The target is small ribosomal subunit protein eS4 from Nitrososphaerota.

Target sequence: MEERFTVDGITRKSLHHGVGLMDVIELQGVPEVYRLVPKDLTVLKPITINASEKTKKLLKVTKKVTIKGKKTQIGFHDGRNLISDAKVNVGDTCLVQVPETKILDVIKLEKGVQVIVTSGVNVGKTGKIAEIEGGTFVLPQRALVDIDDRQIEIPSDLVMAVGKDKPVIQIQ

Starting binder, a 77-residue minibinder: DDDFEEFFDIFEFFLEDIKEGEPDPEDLQILFILLWILEHLKKRAKRRGTDDEDVKRLEELKEELKEILEKLEEYDQ

Co-folded model of the target and the binder:
């Protein structure tokens, strides 16, 4: 049974490799396709997604480094790296096609963008960014997010951009 | 239409893989996800009026998975 379990379209032979945020999961014998989305600090929850979206995944940019030959290596939250000249900054989100890790779109972390909270007391909630407050001498960058008819200040590293007017793929 | 036999074979393989290895706290995330999927499938099977044997087997797998989770939580303590 070598095709029992796939993550992002890649067959896994062992459960010990782990799974993470925004992973697309399929089980042999189960017609549903699942995406892992935030639930609380320790647990992600699967949601059922349309099979047409099983090749799509959101990746938050966590690292950007210049490497040999003036090329840029982009690191993502799930550990992937990609050499690309795409115009992204740490904190932005890429919509990618999996398994091949091909960038389809870039969602900048900026005012007016829809985000999902990935950790903290508001984990799992979505809202639109009302303002980005840049880092100061003593304070890290923060996002002011419209959640539940309130504006809540959340550190930028605890949110993930998911679309401009609405999420670009199903996340709830 | 009836995919449960393939699912049962795969899920039992997962359980055997986990049991034969030493319990690993890093597996908690996938185990919670599998438990969630089992609950979802059981609820769907009941809603559709699926064969009672398949529903019973889903419940047995769920209980077995819960026992593994309880051992991991006790071991981690």

The structures and binding effects described here were all computed, not measured.

## Design 1: E6P and W36D

The first design combined E to P at position 6, in helix 1 of the binder, with W to D at position 36, in helix 2. E6 had sat against the target's G29, and W36 had covered the target's Y34 and P46. The pair was computed to be neutral, so the starting binder remained the working design. P6 kept only a slight touch on Q28 and G29. D36 gave up Y34 but formed a salt bridge with the target's K39, and this charge pairing may have offset the lost aromatic surface.

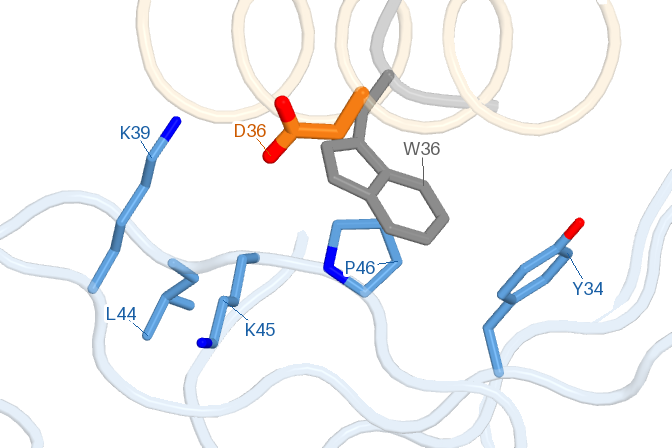
Close-up of W36D, with the old side chain gray, the new one orange, and the target's Y34, K39, L44, K45 and P46 blue. Only one of the repeated predictions is pictured each time, with dashes for its possible hydrogen bonds; the text follows the consensus of the predictions, so the two can differ.

## Design 2: D3P and Q29V

Here D became P at position 3, in the loop before helix 1, and Q became V at position 29, in helix 2. D3 had made only slight contact with the target's G29. The side chain of Q29 had hydrogen-bonded to the backbone of the target's L44. Together the swaps were computed to be strongly unfavorable, and neither was kept. The binder could not be placed reliably, so there were no new contacts to read. Valine's side chain cannot hydrogen-bond, which probably contributed, though D3P may have mattered too.

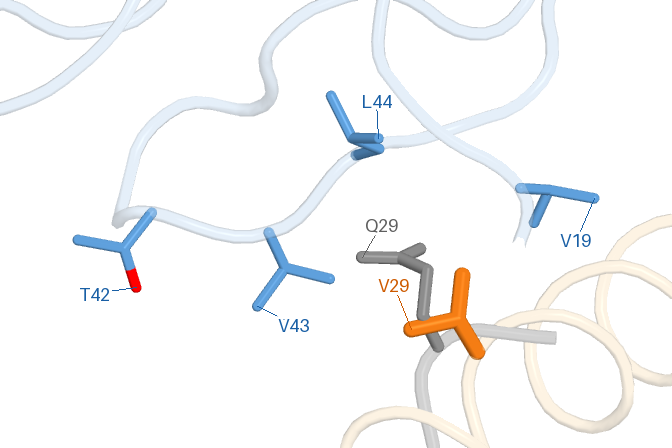
Close-up of Q29V beside the target's V19, T42, V43 and L44.

## Design 3: D24S and Q29I

This design paired D to S at position 24, in the loop between helices 1 and 2, with Q to I at position 29. D24 had no lasting contact with the target, while Q29 still held its hydrogen bond to the backbone of L44. The result was computed to be unfavorable, and the working design stayed unchanged. Again the model gave no dependable placement. Isoleucine, like valine, cannot replace glutamine's hydrogen bond, a likely but unisolated cause.

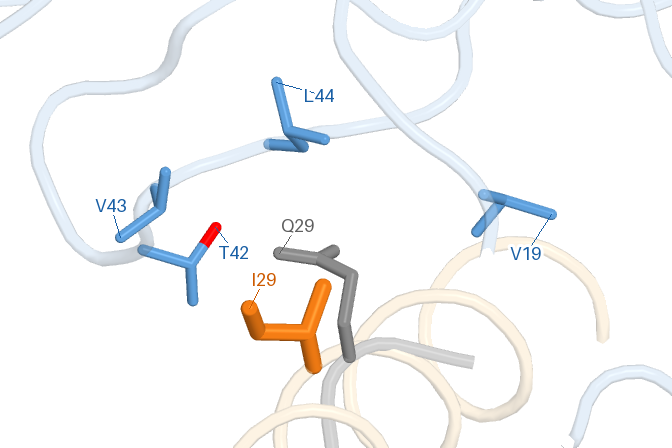
Close-up of Q29I beside the target's V19, T42, V43 and L44.

## Design 4: I10R and F32N

The swaps were I to R at position 10, in helix 1, and F to N at position 32, in helix 2. I10 had rested on the target's R4 and Q28, and F32 on its V43. The combination was computed to be favorable, and both swaps were carried forward. R10 kept Q28 and hydrogen-bonded to the backbone of the target's M1, whereas N32 had no lasting contact. Elsewhere, D17 formed a salt bridge with the target's R4, and F14 lost its contacts with F5 and L27. Arginine's length and polarity may have helped it reach M1, but the two swaps were not separated.

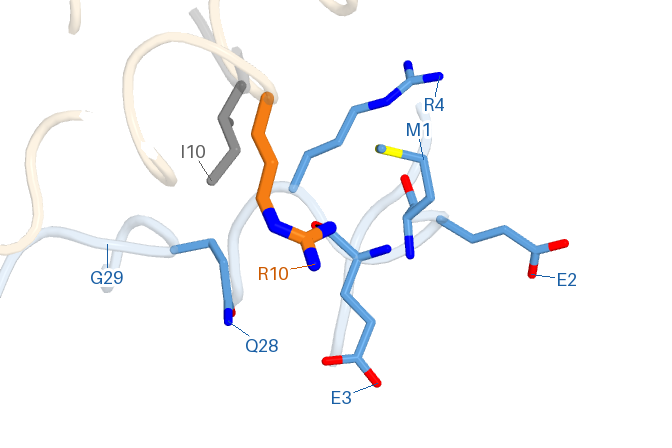
Close-up of I10R beside the target's M1, E2, E3, R4, Q28 and G29.

## Design 5: F13R and H40M

F became R at position 13, in helix 1, and H became M at position 40, in helix 2. F13 had lain against the target's R4. H40 had touched E32 and Y34, with a hydrogen bond to Y34. This pair was computed to be favorable and joined the working design. R13 made only slight contact with R4, while M40 covered Y34 and P46. Methionine's nonpolar side chain plausibly suits that surface better than histidine, although the model also moved W36 onto K39 and K45.

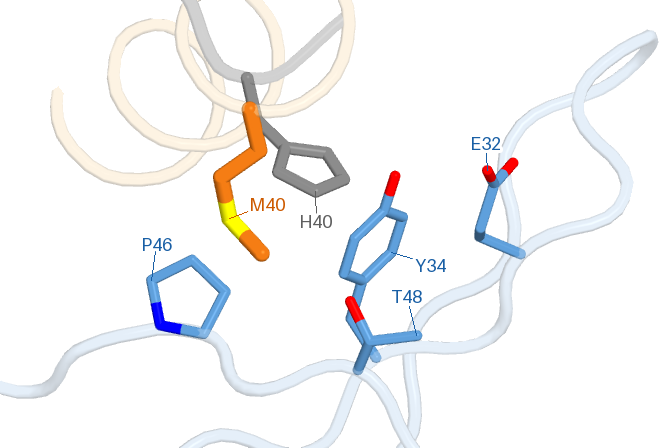
Close-up of H40M beside the target's E32, Y34, P46 and T48.

## Design 6: Q29V and I30V

Two neighbors in helix 2 changed: Q to V at position 29 and I to V at position 30. In the working design Q29 now lay against the target's V19, and I30 against L15 and V19. The computed effect was unfavorable, and both swaps were dropped. V29 had little hold on V19, while V30 kept L15 and V19 and added G18. Both valines are smaller than the residues they replaced, so thinner coverage of this patch is a reasonable guess.

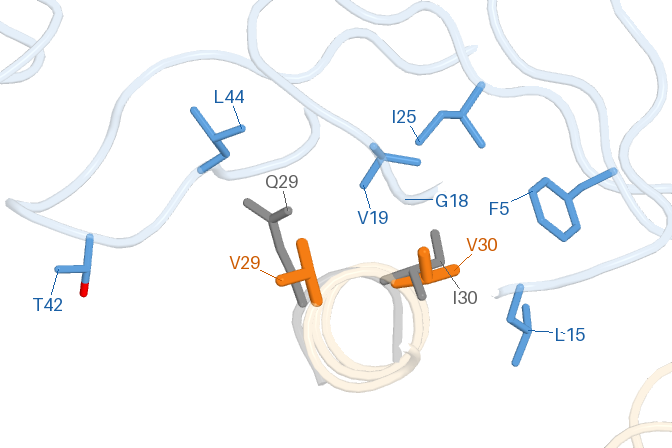
Close-up of I30V and Q29V beside the target's F5, L15, G18, V19, I25, T42 and L44.

## Design 7: E6P and V55I

E to P at position 6 returned, this time with V to I at position 55, in helix 3. E6 had a hydrogen bond to the target's Q28, and V55 had no lasting target contact. No clear change was predicted, and the working design was left as it was. P6 lost the hydrogen bond and only grazed G29, while I55 stayed clear of the target. F14 regained contact with F5, which may have made up for the loss at position 6.

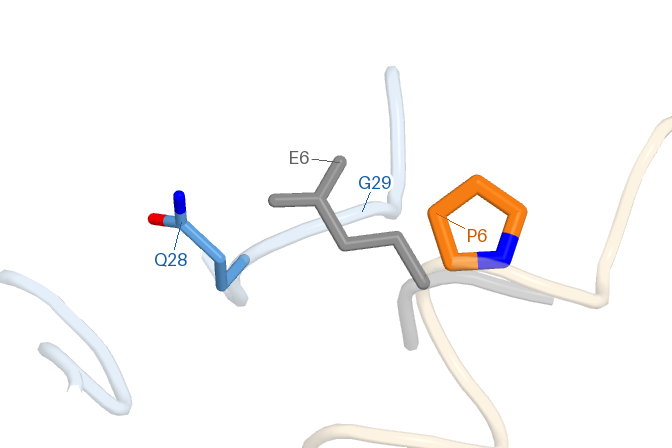
Close-up of E6P beside the target's Q28 and G29.

## Design 8: R10Q and Q29K

These swaps were R to Q at position 10 and Q to K at position 29. R10 had touched Q28 and hydrogen-bonded to the backbone of the target's E3; Q29 had sat against V19. The pair was computed to be neutral and was not adopted. Q10 hydrogen-bonded to E2 and kept Q28, and K29 hydrogen-bonded to the backbone of V19 while still covering it. Both new side chains are polar, which fits the way hydrogen bonding was preserved.

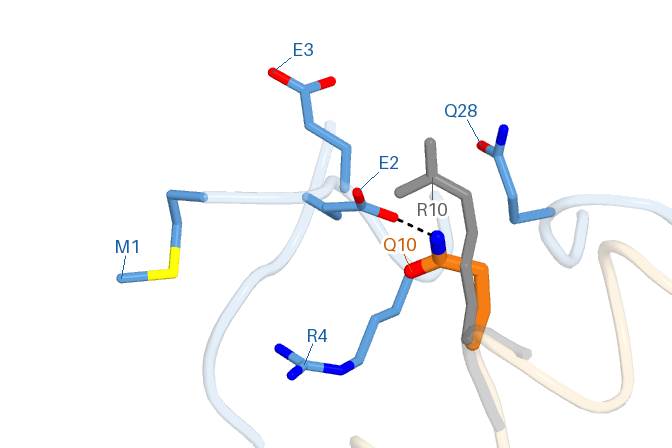
Close-up of R10Q beside the target's M1, E2, E3, R4 and Q28.

## Design 9: D27E and L31A

Both changes fell in helix 2: D to E at position 27 and L to A at position 31. D27 had touched the target's L15 and hydrogen-bonded to H16, and L31 had also lain on L15. This design was computed to be strongly unfavorable, so D27 and L31 stayed. No reliable placement remained. Alanine offers much less nonpolar surface for L15, a probable factor, but the part played by the longer acid at position 27 is unknown.

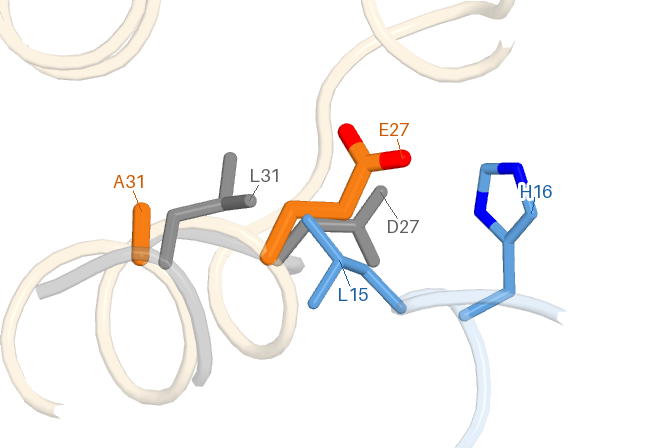
Close-up of D27E and L31A beside the target's L15 and H16.

## Design 10: R10K and I33M

R became K at position 10, and I became M at position 33, in helix 2. R10 had its contact with Q28 and its hydrogen bond to the backbone of E3; I33 had filled the space against the target's L36 and P46. The swaps were computed to be unfavorable and went no further. K10 kept only Q28. M33 held L36 but exchanged P46 for I25. Losing the hydrogen bond and the P46 contact could each have contributed.

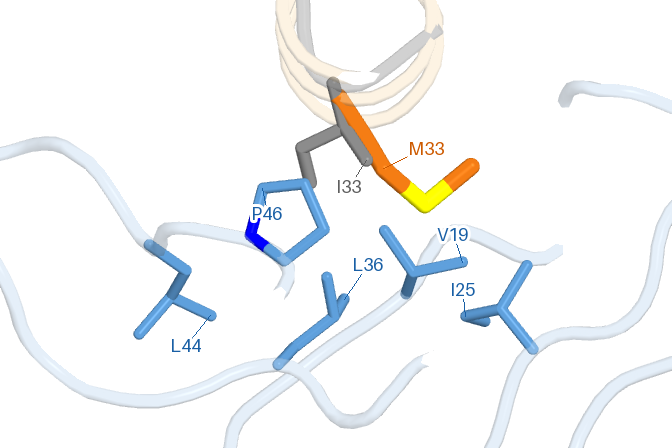
Close-up of I33M beside the target's V19, I25, L36, L44 and P46.

## Design 11: Q29N, I37L and L41R

Three helix 2 residues changed: Q to N at position 29, I to L at position 37, and L to R at position 41. Q29 had rested on V19, I37 on L27, Y34 and P46, and L41 on V30, all in the target. The set was computed to be strongly unfavorable, and the working design did not change. The binder lost its dependable placement. Putting a charge where leucine had met V30 is the most obvious liability, but the three swaps were not tested apart.

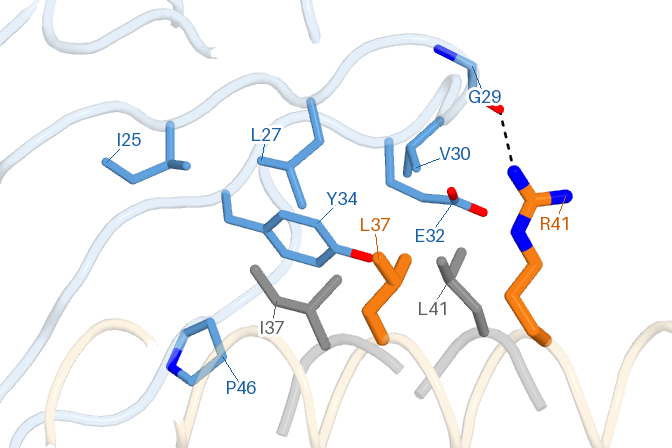
Close-up of I37L and L41R beside the target's I25, L27, G29, V30, E32, Y34 and P46.

## Design 12: F7A and F14H

Two helix 1 phenylalanines were replaced, F to A at position 7 and F to H at position 14. F7 had covered the target's L27, G29 and V30, and F14 its R4 and L15. The outcome was computed to be strongly unfavorable, and both phenylalanines were retained. No trustworthy contacts remained. Alanine is far smaller and histidine more polar, so a loss of nonpolar contact probably explains much of the drop.

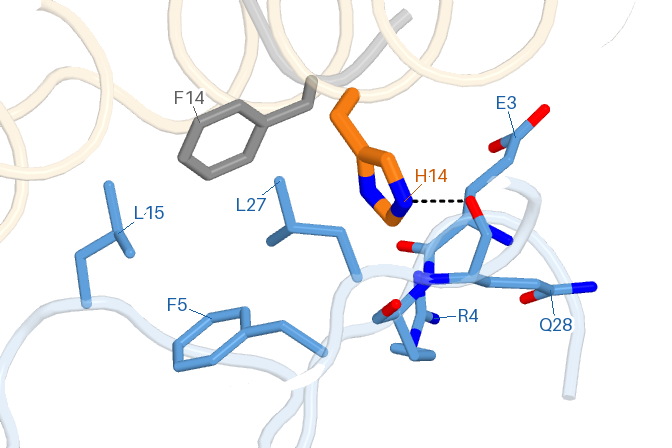
Close-up of F14H beside the target's E3, R4, F5, L15, L27 and Q28.

## Design 13: E6K, R13Y and I37P

This design changed E to K at position 6, R to Y at position 13, and I to P at position 37. E6 had hydrogen-bonded to Q28, R13 had only grazed R4, and I37 had spanned the target's L27, Y34 and P46. Together they were computed to be strongly unfavorable and were set aside. The model found no dependable placement. Proline within helix 2 tends to disrupt a helix, which makes I37P a strong suspect without proving it.

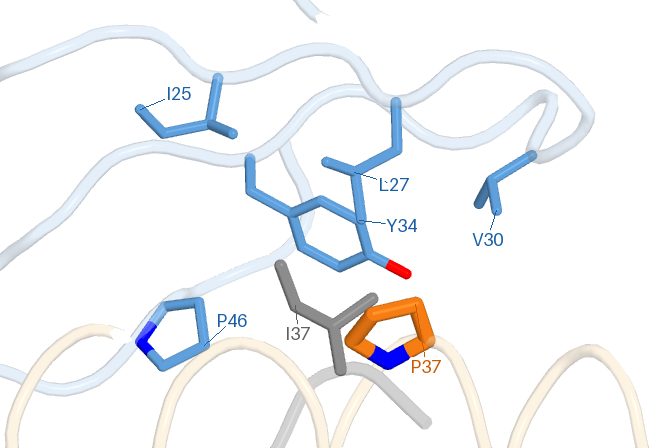
Close-up of I37P beside the target's I25, L27, V30, Y34 and P46.

## Design 14: R10M, E26D and W36D

The swaps were R to M at position 10, E to D at position 26 and W to D at position 36, the last two in helix 2. R10 had touched Q28 and hydrogen-bonded to the backbone of E3, E26 had brushed H16, and W36 had covered K39, K45 and P46. The set was computed to be favorable, and all three entered the working design. M10 reached R4 and Q28, D26 had no lasting contact, and D36 kept P46 while forming a salt bridge with K39. Acid meeting lysine is a plausible benefit, but credit cannot be divided among the three.

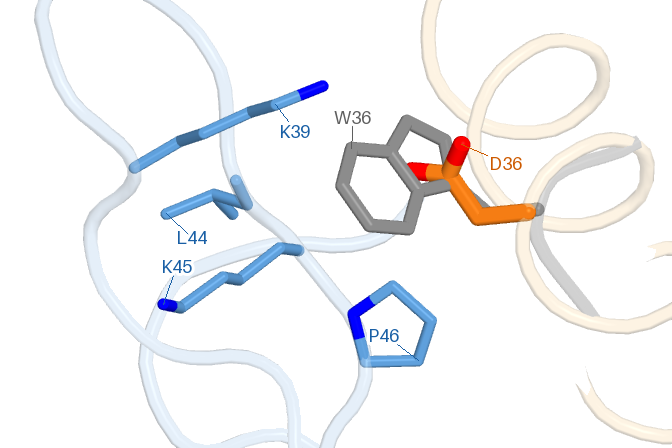
Close-up of W36D beside the target's K39, L44, K45 and P46.

## Design 15: F14E, D27F and L41F

F became E at position 14, D became F at position 27, and L became F at position 41. F14 had rested on the target's F5 and L15, D27 on L15, and L41 on V30. The trio was computed to be strongly unfavorable, and the working design stood. No contacts could be read with confidence. A charged glutamate is a poor match for F5 and L15, though the two added phenylalanines may also have done harm.

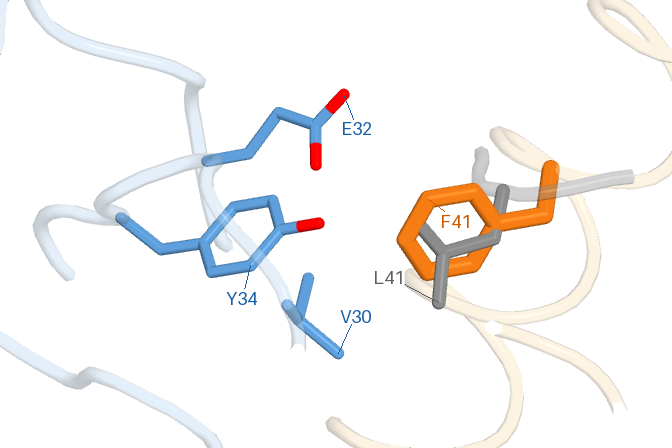
Close-up of L41F beside the target's V30, E32 and Y34.

## Design 16: M10R and I30M

M went back to R at position 10, and I became M at position 30. M10 had touched R4 and Q28, and I30 had covered L15 and V19. This was computed to be unfavorable, so M10 and I30 were kept. R10 held only Q28. M30 kept its old contacts and added F5 and I25, but E6 lost G29 and D24 lost a hydrogen bond to H16. Those losses may have outweighed the wider reach of M30.

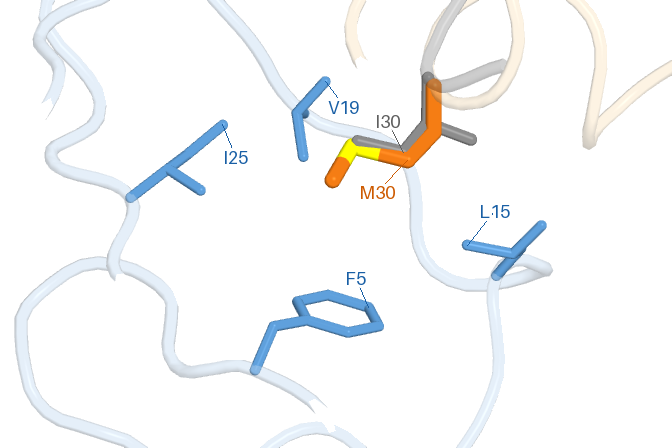
Close-up of I30M beside the target's F5, L15, V19 and I25.

## Design 17: M10R and I33V

M to R at position 10 was tried again, now with I to V at position 33. M10 had its contacts with R4 and Q28, and I33 with L36 and P46. The pair was computed to be unfavorable and was not carried forward. R10 again kept only Q28, and E6 lost G29. V33 still met L36 and P46, but its smaller side chain may have filled that site less well.

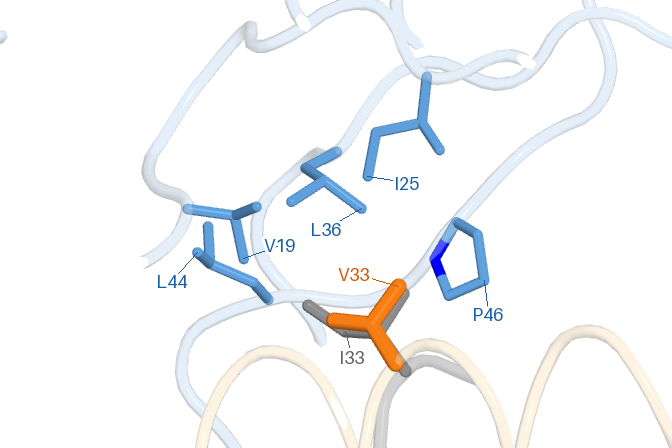
Close-up of I33V beside the target's V19, I25, L36, L44 and P46.

## Design 18: E6Q and M10D

Both swaps were in helix 1: E to Q at position 6 and M to D at position 10. E6 had hydrogen-bonded to Q28 and touched G29, while M10 had spanned R4 and Q28. The computed effect was unfavorable, leaving the working design in place. Q6 only brushed Q28, and D10 kept R4 but lost Q28. An acid beside R4 should be electrostatically welcome, so the lost contacts are the likelier problem.

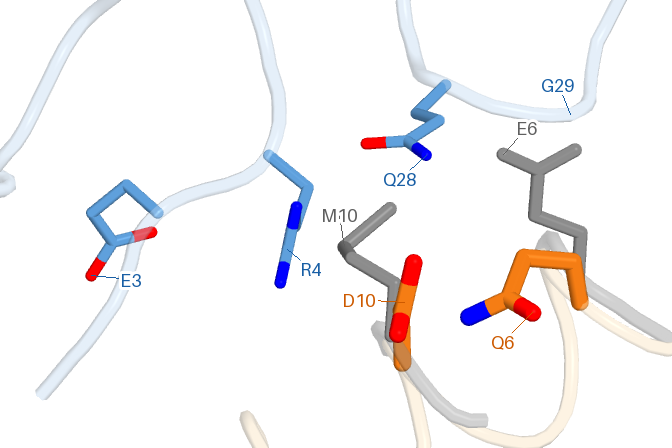
Close-up of M10D and E6Q beside the target's E3, R4, Q28 and G29.

## The final design

The best design overall was the one reached with R10M, E26D and W36D. Relative to the starting binder it carried I10M, F13R, E26D, F32N, W36D and H40M, and it was computed to be strongly favorable against that start.

Final binder: DDDFEEFFDMFERFLEDIKEGEPDPDDLQILNILLDILEMLKKRAKRRGTDDEDVKRLEELKEELKEILEKLEEYDQ

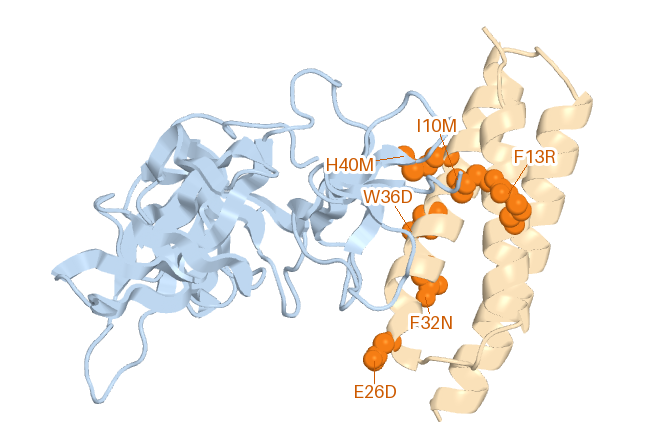
The whole final complex, with the target pale blue, the binder pale orange, and side chains that differ from the start shown as orange spheres.

## What this target wants from a binder

The predictions favor a nonpolar core flanked by polar and charged contacts. In the core, F7 and F14 of the binder cover the target's G29, V30, F5 and L15, while I30, I33, I37 and L41 meet L15, V19, L27, Y34, L36, P46 and V30. Large nonpolar side chains look best here. Shorter, polar or charged replacements, or a proline at position 37, all appeared in designs that fared worse. Size alone is not enough, since methionine at 30 or 33 and phenylalanine at 41 also appeared in losing designs.

At the edges, position 40 appears to suit methionine against Y34 and P46, and position 36 an acid facing K39, although W36D was neutral in one design and favorable in another. R44 of the binder pairs with the target's E32. Position 29 favors a polar side chain long enough to hydrogen-bond: valine and isoleucine appeared only in losing designs, while lysine was tolerated. Glutamate at position 6 is worth keeping, though proline there was neutral twice. Position 10 favors methionine over arginine in the final setting, even though arginine arrived with an earlier gain.

Every design changed at least two residues, so these lessons are patterns rather than isolated effects.